Interviewer: What surface of the target does this binder cover?

Designer: A mostly helical patch on a MarR family transcriptional regulator from Eikenella, where nonpolar side chains lie among several glutamates. The binder is a nanobody. All the structures and outcomes here are computed predictions about the interface, not measurements.

Interviewer: The target sequence is: MPAIRRIYGYTPSAVPAIFCDLLYPRGIRKETFAAVQWLKDIAPSAELRRWYHAAPQERFPEFAARYTEELQSGSAHAALLALKKQLTAAPDTVLLTAVRCPQQSHLSVLAEVLGWEKVDWGEGA

The starting nanobody is: QLQLVESGGGLVQAGGSMRLSCAASRNIINYIVGWHRQAPGKQRELVAKIYRRFPVYADSVKGRFTISRDNTKNTVYLQMNSLKVEDTAVYYCAARPVSSTETYWGQGTQVTVSS

Predicted starting complex, target first:
Amino acid sequence: MPAIRRIYGYTPSAVPAIFCDLLYPRGIRKETFAAVQWLKDIAPSAELRRWYHAAPQERFPEFAARYTEELQSGSAHAALLALKKQLTAAPDTVLLTAVRCPQQSHLSVLAEVLGWEKVDWGEGA
Amino acid sequence: QLQLVESGGGLVQAGGSMRLSCAASRNIINYIVGWHRQAPGKQRELVAKIYRRFPVYADSVKGRFTISRDNTKNTVYLQMNSLKVEDTAVYYCAARPVSSTETYWGQGTQVTVSS
């Protein structure tokens, strides 16, 4: 079962971990983050993120639609292909985010695009 | 043109449950679909909408109503639990293609919640 976690409180291990946010995670030390691959281009565009955060309680369905479209072209699509290749080679790879509720974030949309029917969101899901 | 037909409305006692259905005339997988309602003397308001598996709900219905869809039947559902008299309204199905600003509307179905 594929795993998605918050980067806060995550303990690096031999299992590969990919950070999927646009911005560097606040409060994470450089040494800790060095163990994590940053796939910045997989994240929603800054424009889309700003638009969504102006009214998140109303905009999630359209955010999901627009983010799914972003993943179909350009650097986001290239990142999606690279991510899929890595997941084939290392199926236990963990996806990381700084977002407070990953289930209501771009990570749930990305999981849908990856074809994941179930996700291990960890404790407190 | 997309056609939407609502069904499942009627009379129900407060505290009861009801499921509304909205049948679409074509595939709606790439549509944002939802339910609005209009009570007598009030403006039409959003109840819930969904894209794929990603719903949003009006605060007044959170925890009581669930929107879902069956893409094999081109159908959207609204499961309404713990119904209140305040939920009495005409309920309209709405659908908009992701790439468009045009919204298609059903004819509406009456839901009446009696005490």

How do they meet?

Designer: I number sequentially along each chain, without an antibody scheme. The binder's CDR2 contributes Lys49, Tyr51, Arg53, Phe54 and Val56, joined by Ile32 from CDR1 and Arg96 and Val98 from CDR3. Each step makes one mutation in the parent, the best design so far.

Interviewer: Suppose we change tyrosine 51 to phenylalanine. Is that an upgrade?

Designer: Yes, a predicted upgrade, and it becomes the parent. The ring keeps its contacts with target Pro61, Ala64 and Ala65 and adds Thr68. Without the hydroxyl, it probably settles more comfortably against this largely nonpolar stretch of helix.

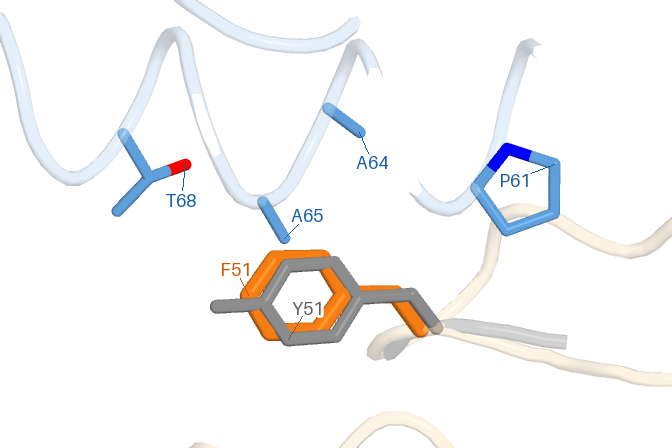
Tyrosine 51 to phenylalanine, with the old side chain gray, the new one orange, and target Pro61, Ala64, Ala65 and Thr68 blue. These views use one predicted model apiece and draw its polar contacts as dashes; some don't hold up in repeat predictions, and the text doesn't count them.

Interviewer: Briefly, what is the expected effect of phenylalanine 54 to methionine?

Designer: It is expected to diminish binding greatly. The binder's Phe54 nestles among target Phe60, Ala64, Ser108, Val109 and Glu112, bridging two helical segments. The variant has no reliable predicted placement. A flexible chain may be a poor substitute for that broad, rigid ring.

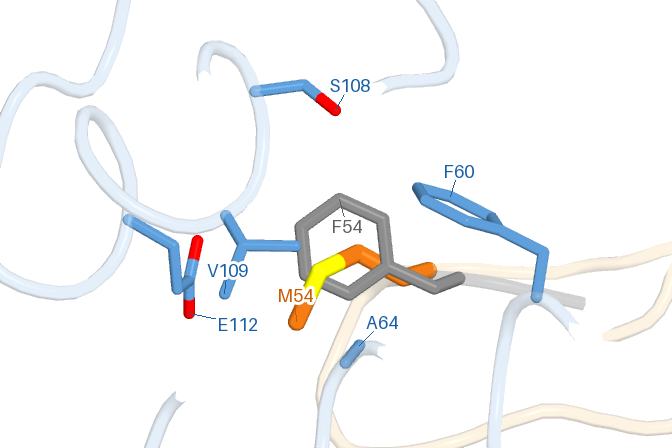
Phenylalanine 54 to methionine, with target Phe60, Ala64, Ser108, Val109 and Glu112.

Interviewer: What does lysine 49 to asparagine do to the strength of the complex?

Designer: It weakens it severely in the prediction. Lysine rests against target Pro61, whereas the variant cannot be positioned with confidence. Asparagine is shorter and uncharged, so lost reach or lost attraction to this acidic surface could be responsible.

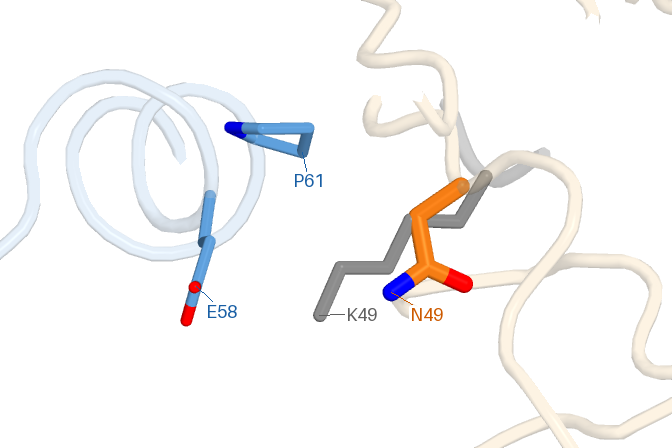
Lysine 49 to asparagine, near target Glu58 and Pro61.

Interviewer: Can valine 56 to threonine out-bind the parent?

Designer: No, the prediction is roughly a tie, so valine stays. Valine touches target Glu58 and Pro61. Threonine keeps Pro61 and hydrogen bonds to the Gln57 backbone, apparently an even exchange of packing for a polar contact.

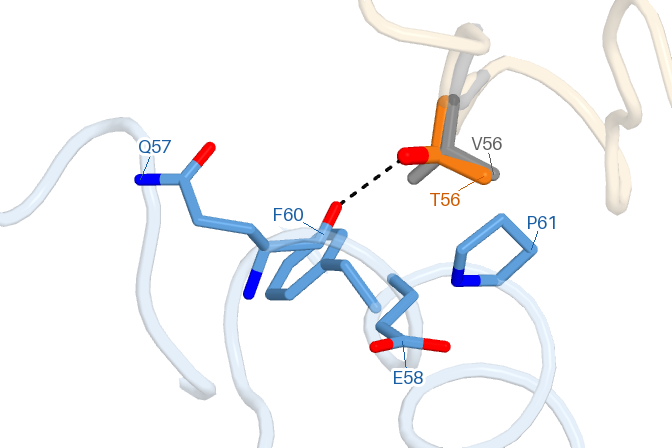
Valine 56 to threonine, beside target Gln57, Glu58, Phe60 and Pro61.

Interviewer: Would phenylalanine 51 to proline be expected to raise or lower binding?

Designer: Lower it, most likely by a lot. The ring covering target Pro61, Ala64, Ala65 and Thr68 is gone, and no dependable arrangement emerges. Proline also constrains the backbone, which might distort CDR2.

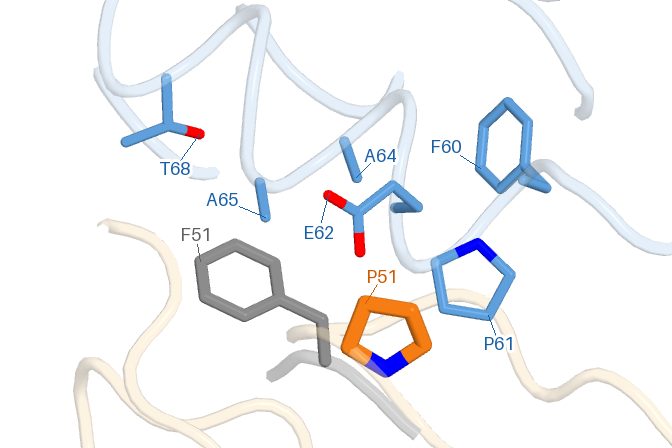
Phenylalanine 51 to proline, laid onto the parent's pose, with target Pro61, Ala64, Ala65 and Thr68.

Interviewer: Suppose someone changes phenylalanine 54 to tyrosine. An upgrade?

Designer: No, a steep predicted downgrade, with the binding geometry left uncertain. The only addition is a hydroxyl at the ring's tip. My inference is that the site by target Phe60 and Val109 accommodates a polar group poorly at that spot, since burying one without a partner is costly.

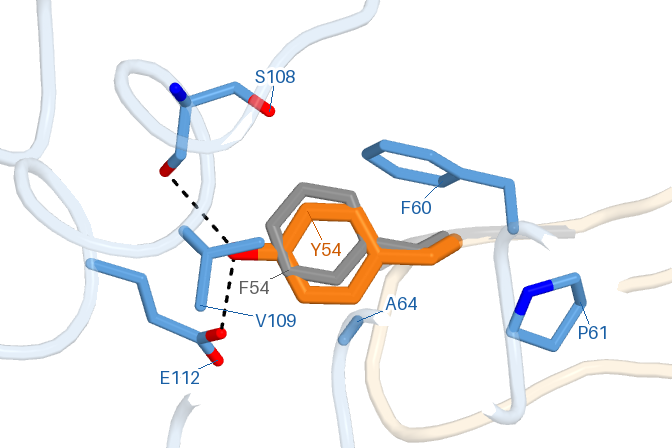
Tyrosine replacing phenylalanine 54, among target Phe60, Ala64, Ser108, Val109 and Glu112.

Interviewer: What effect should we expect from proline 55 to glutamine, also in CDR2?

Designer: Expect diminished binding. Both residues only graze target Pro61, so the contacts don't explain it. Proline's rigidity may help shape the loop that presents the binder's Phe54.

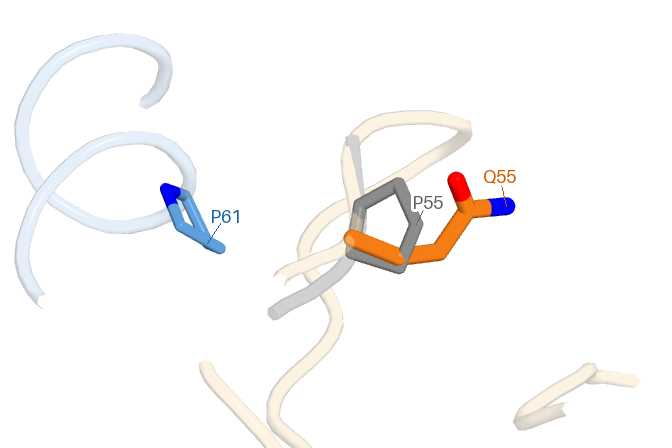
Proline 55 to glutamine, with target Pro61.

Interviewer: How does isoleucine 32 to valine affect the strength of the complex?

Designer: It strengthens the modelled complex, and the mutation is carried forward. Isoleucine touches target Glu62 and Ala65, while the smaller valine lies against Pro61 and Glu62. The binder's Lys49 also gains packing and a salt bridge with Glu62. Trimming one carbon plausibly lets the surfaces shift enough for those charges to pair.

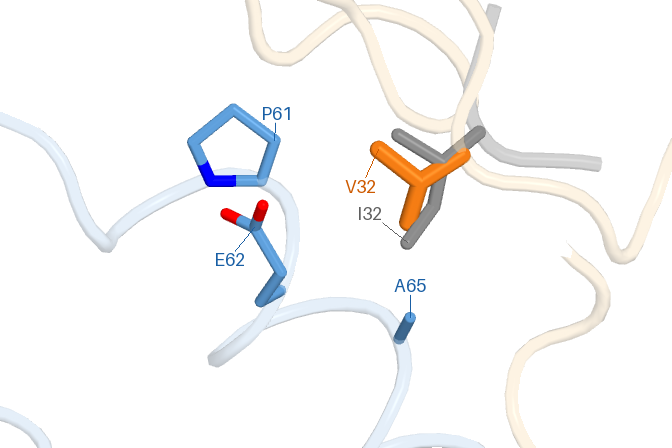
Isoleucine 32 to valine, against target Pro61, Glu62 and Ala65.

Interviewer: Can valine 56 to lysine out-bind this new parent?

Designer: No, it is predicted to fall far short. Valine sits against target Pro61, and the lysine variant has no trustworthy placement. A long, charged side chain may be hard to accommodate here, even with glutamates nearby.

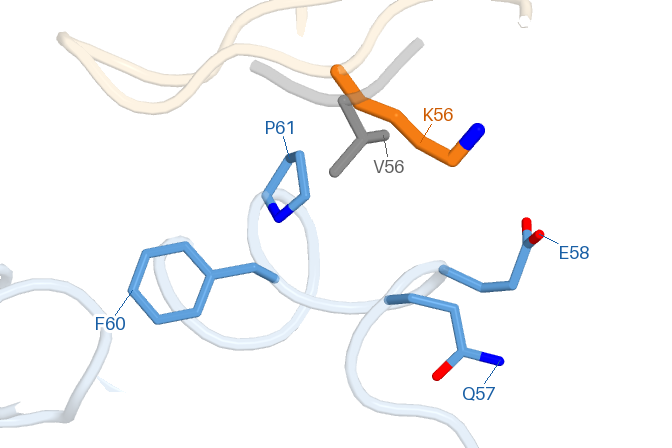
Valine 56 to lysine, near target Gln57, Glu58, Phe60 and Pro61.

Interviewer: Would arginine 53 to tyrosine raise or lower predicted binding?

Designer: Lower it sharply, most likely. Arginine lies along target Glu112, forms a salt bridge with it and hydrogen bonds to the Trp116 backbone. With tyrosine, the complex is too uncertain to describe. A neutral ring cannot replace that charge pair, which probably contributes to the loss.

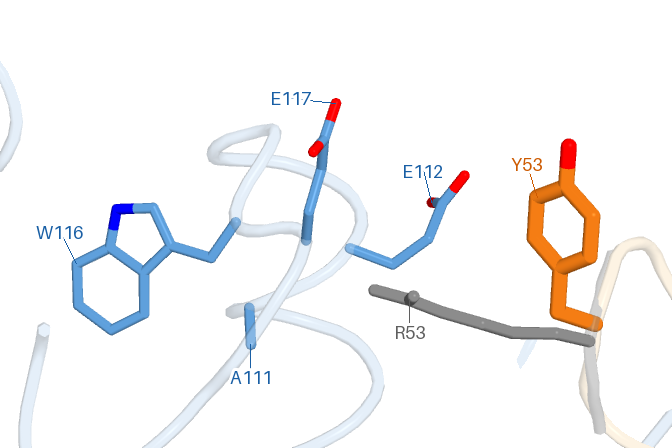
Arginine 53 to tyrosine, with target Ala111, Glu112, Trp116 and Glu117.

Interviewer: Say we change valine 56 to glutamine. Would that be an upgrade?

Designer: No, more of a wash in the prediction, and the parent stands. Glutamine retains target Pro61, adds packing with Gln57 and Glu58, and hydrogen bonds to the backbones of Gln57 and Arg59. Elsewhere, binder Lys49 gains contact with Pro61, but binder Arg96 loses its salt bridge to Glu62. The gains and the loss may cancel.

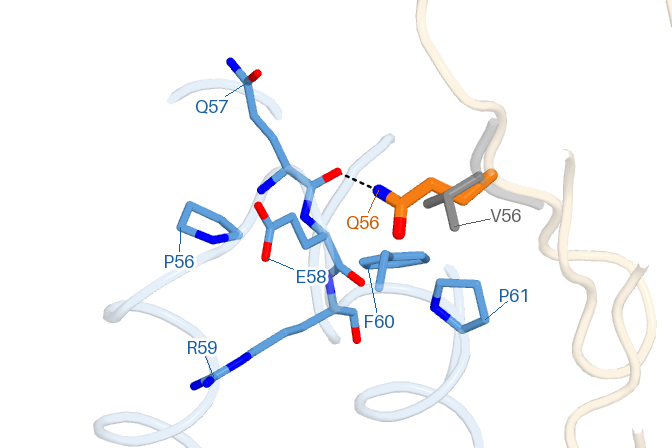
Valine 56 to glutamine, alongside the target stretch from Pro56 to Pro61.

Interviewer: In short, what is expected of valine 98 to threonine?

Designer: It is expected to diminish binding. Valine contacts target Ala65, Arg66 and Glu69. Threonine adds a hydrogen bond to Glu69 but gives up Arg66, and binder Arg53 loses its bond to the target's Trp116 backbone. The side chains are similar in shape, so nonpolar packing seems worth more here than the new bond.

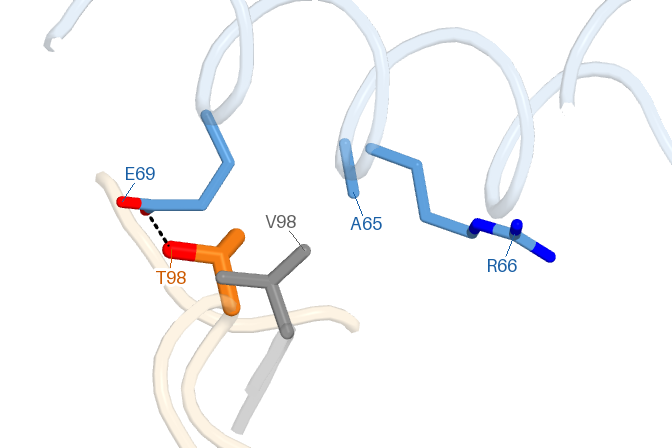
Valine 98 to threonine, facing target Ala65, Arg66 and Glu69.

Interviewer: What does arginine 96 to tyrosine do to the complex?

Designer: It is predicted to strengthen it, and this variant becomes the parent. Arginine's salt bridge with target Glu62 gives way to a hydrogen bond and packing against the same residue. Since binder Lys49 already pairs with that glutamate, a ring that adds contact surface may be more useful than another positive charge.

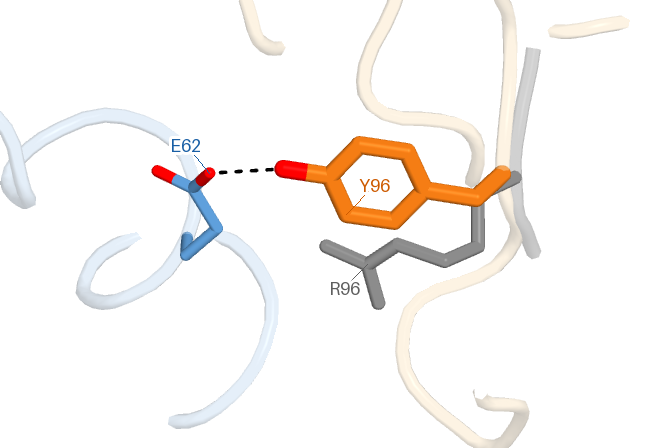
Arginine 96 to tyrosine, beside target Glu62.

Interviewer: Can proline 55 to arginine out-bind that parent?

Designer: No, its computed binding falls short. Like proline, arginine hardly reaches target Pro61, but binder Phe51 now loses target Thr68. Together with the glutamine result at this position, that suggests proline matters through loop shape.

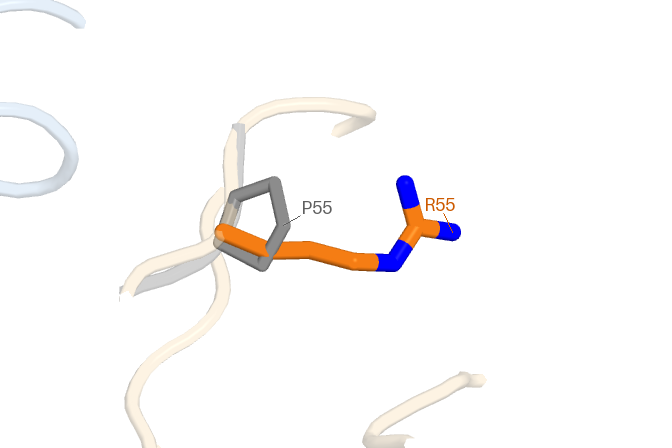
Proline 55 to arginine, with no target residue close enough to be drawn.

Interviewer: Should isoleucine 50 to threonine raise or lower binding?

Designer: Neither; predicted binding is about unchanged, and isoleucine stays. Either residue at this CDR2 position merely brushes target Pro61, so there appears to be little to gain or lose.

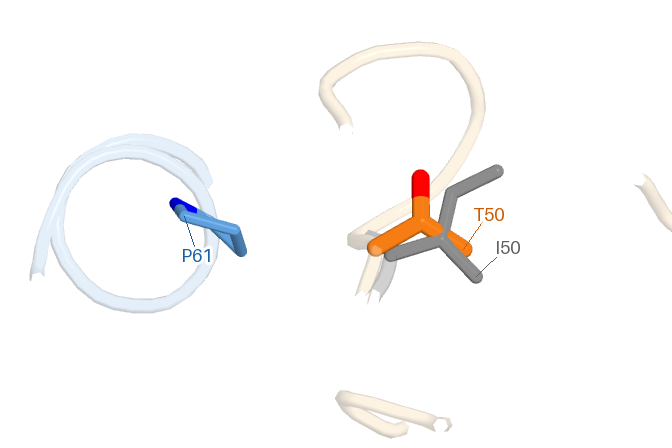
Isoleucine 50 to threonine, with target Pro61.

Interviewer: Suppose the mutation is phenylalanine 54 to tryptophan. Is it an upgrade?

Designer: No, a predicted wash, so phenylalanine remains. Tryptophan keeps target Phe60, Ala64, Ser108, Val109 and Glu112 and adds a hydrogen bond to Ser108. However, binder Phe51 loses Thr68, and binder Arg53 loses its packing with Glu112 and its bond to Trp116. The larger ring seems to fit at its neighbours' expense.

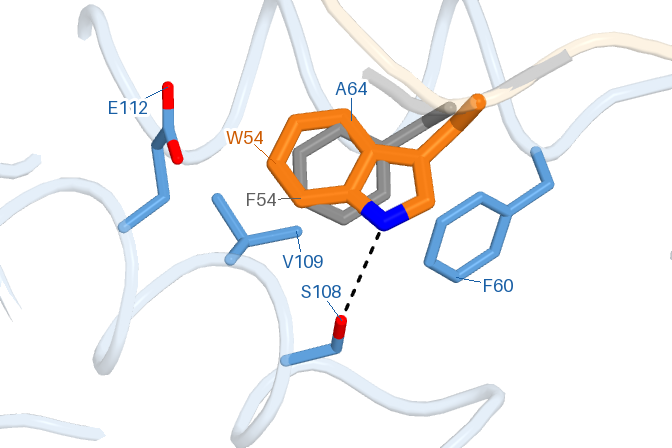
Phenylalanine 54 to tryptophan, among target Phe60, Ala64, Ser108, Val109 and Glu112.

Interviewer: What is the expected effect of phenylalanine 51 to leucine?

Designer: It is expected to diminish binding drastically, and no convincing bound arrangement appears. Leucine is nonpolar too, so the target surface across Pro61, Ala64, Ala65 and Thr68 probably needs the flat face and reach of a ring.

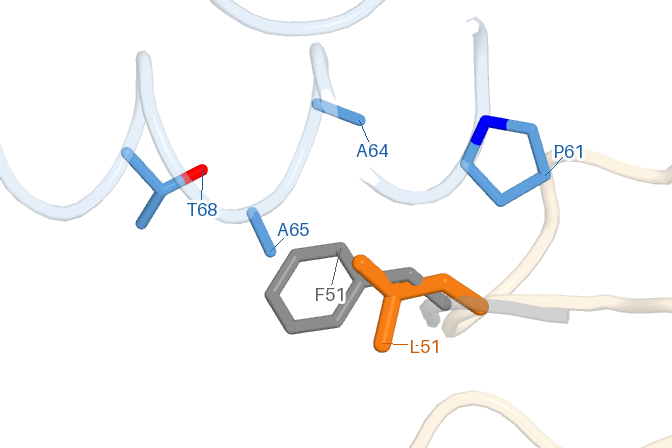
Phenylalanine 51 to leucine, with target Pro61, Ala64, Ala65 and Thr68.

Interviewer: And what does phenylalanine 54 to leucine do to the complex's strength?

Designer: It weakens it greatly, as modelled. Leucine still touches target Phe60, Val109 and Glu112 but misses Ala64 and Ser108. It appears to fill only part of the site that phenylalanine or tryptophan spans.

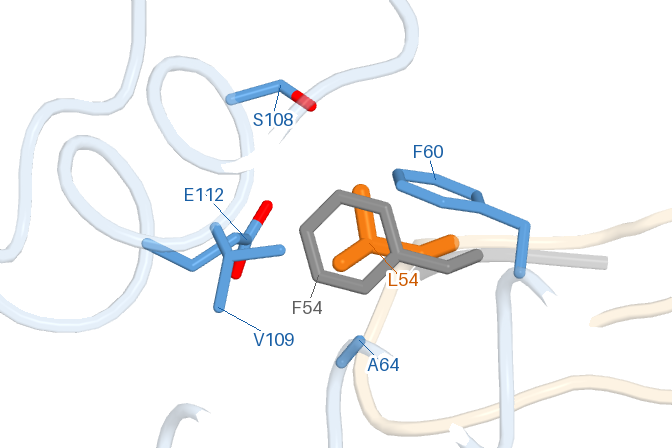
Phenylalanine 54 to leucine, with target Phe60, Ala64, Ser108, Val109 and Glu112.

Interviewer: Can serine 99 to glycine, in CDR3, out-bind the parent?

Designer: No, it falls far short in the prediction. Serine only skims target Glu69, glycine makes no consistent contact, and binder Phe51 loses target Thr68. Those small differences don't account for so large a drop. Glycine's flexibility might loosen CDR3.

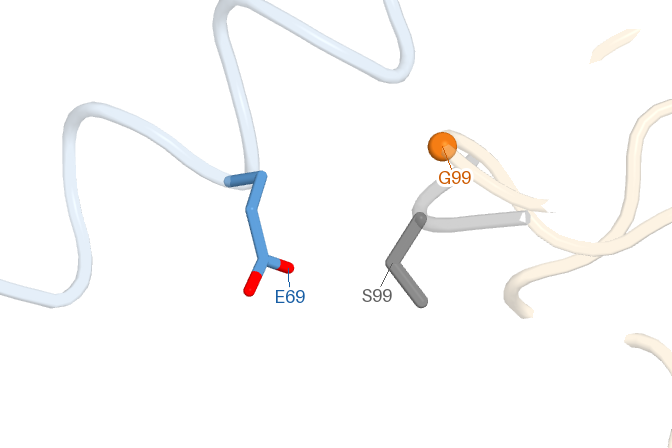
Serine 99 to glycine, near target Glu69.

Interviewer: Which design comes out best overall?

Designer: The one combining tyrosine 51 to phenylalanine, isoleucine 32 to valine and arginine 96 to tyrosine. Its predicted binding is far better than the starting nanobody's, and its interface is modelled with confidence.

Its sequence is: QLQLVESGGGLVQAGGSMRLSCAASRNIINYVVGWHRQAPGKQRELVAKIFRRFPVYADSVKGRFTISRDNTKNTVYLQMNSLKVEDTAVYYCAAYPVSSTETYWGQGTQVTVSS

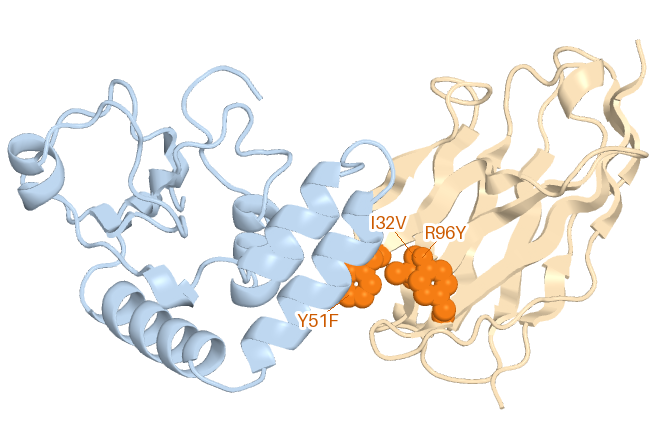
The whole final complex, with the target pale blue, the binder pale orange, and the changed side chains Val32, Phe51 and Tyr96 as orange spheres.

Interviewer: So what does this target want from a binder?

Designer: The predictions favor two aromatic anchors in CDR2. Binder Phe51 covers the target helix from Pro61 to Thr68, and binder Phe54 fills the site by target Phe60 and Val109, where tryptophan is also tolerated. Around them, the target's glutamates need partners: positively charged Arg53 for Glu112, and the long, positive Lys49 with hydrogen-bonding Tyr96 for Glu62. Small nonpolar valines suit binder positions 32 and 98.

They also favor keeping the binder's Pro55 and Ser99, although these scarcely meet the target. There is room for threonine at 50 and for uncharged threonine or glutamine at 56, without predicted gain. They argue against leucine or proline at 51, against methionine, leucine or tyrosine at 54, against lysine at 56, and against giving up the long, charged side chains at 49 and 53.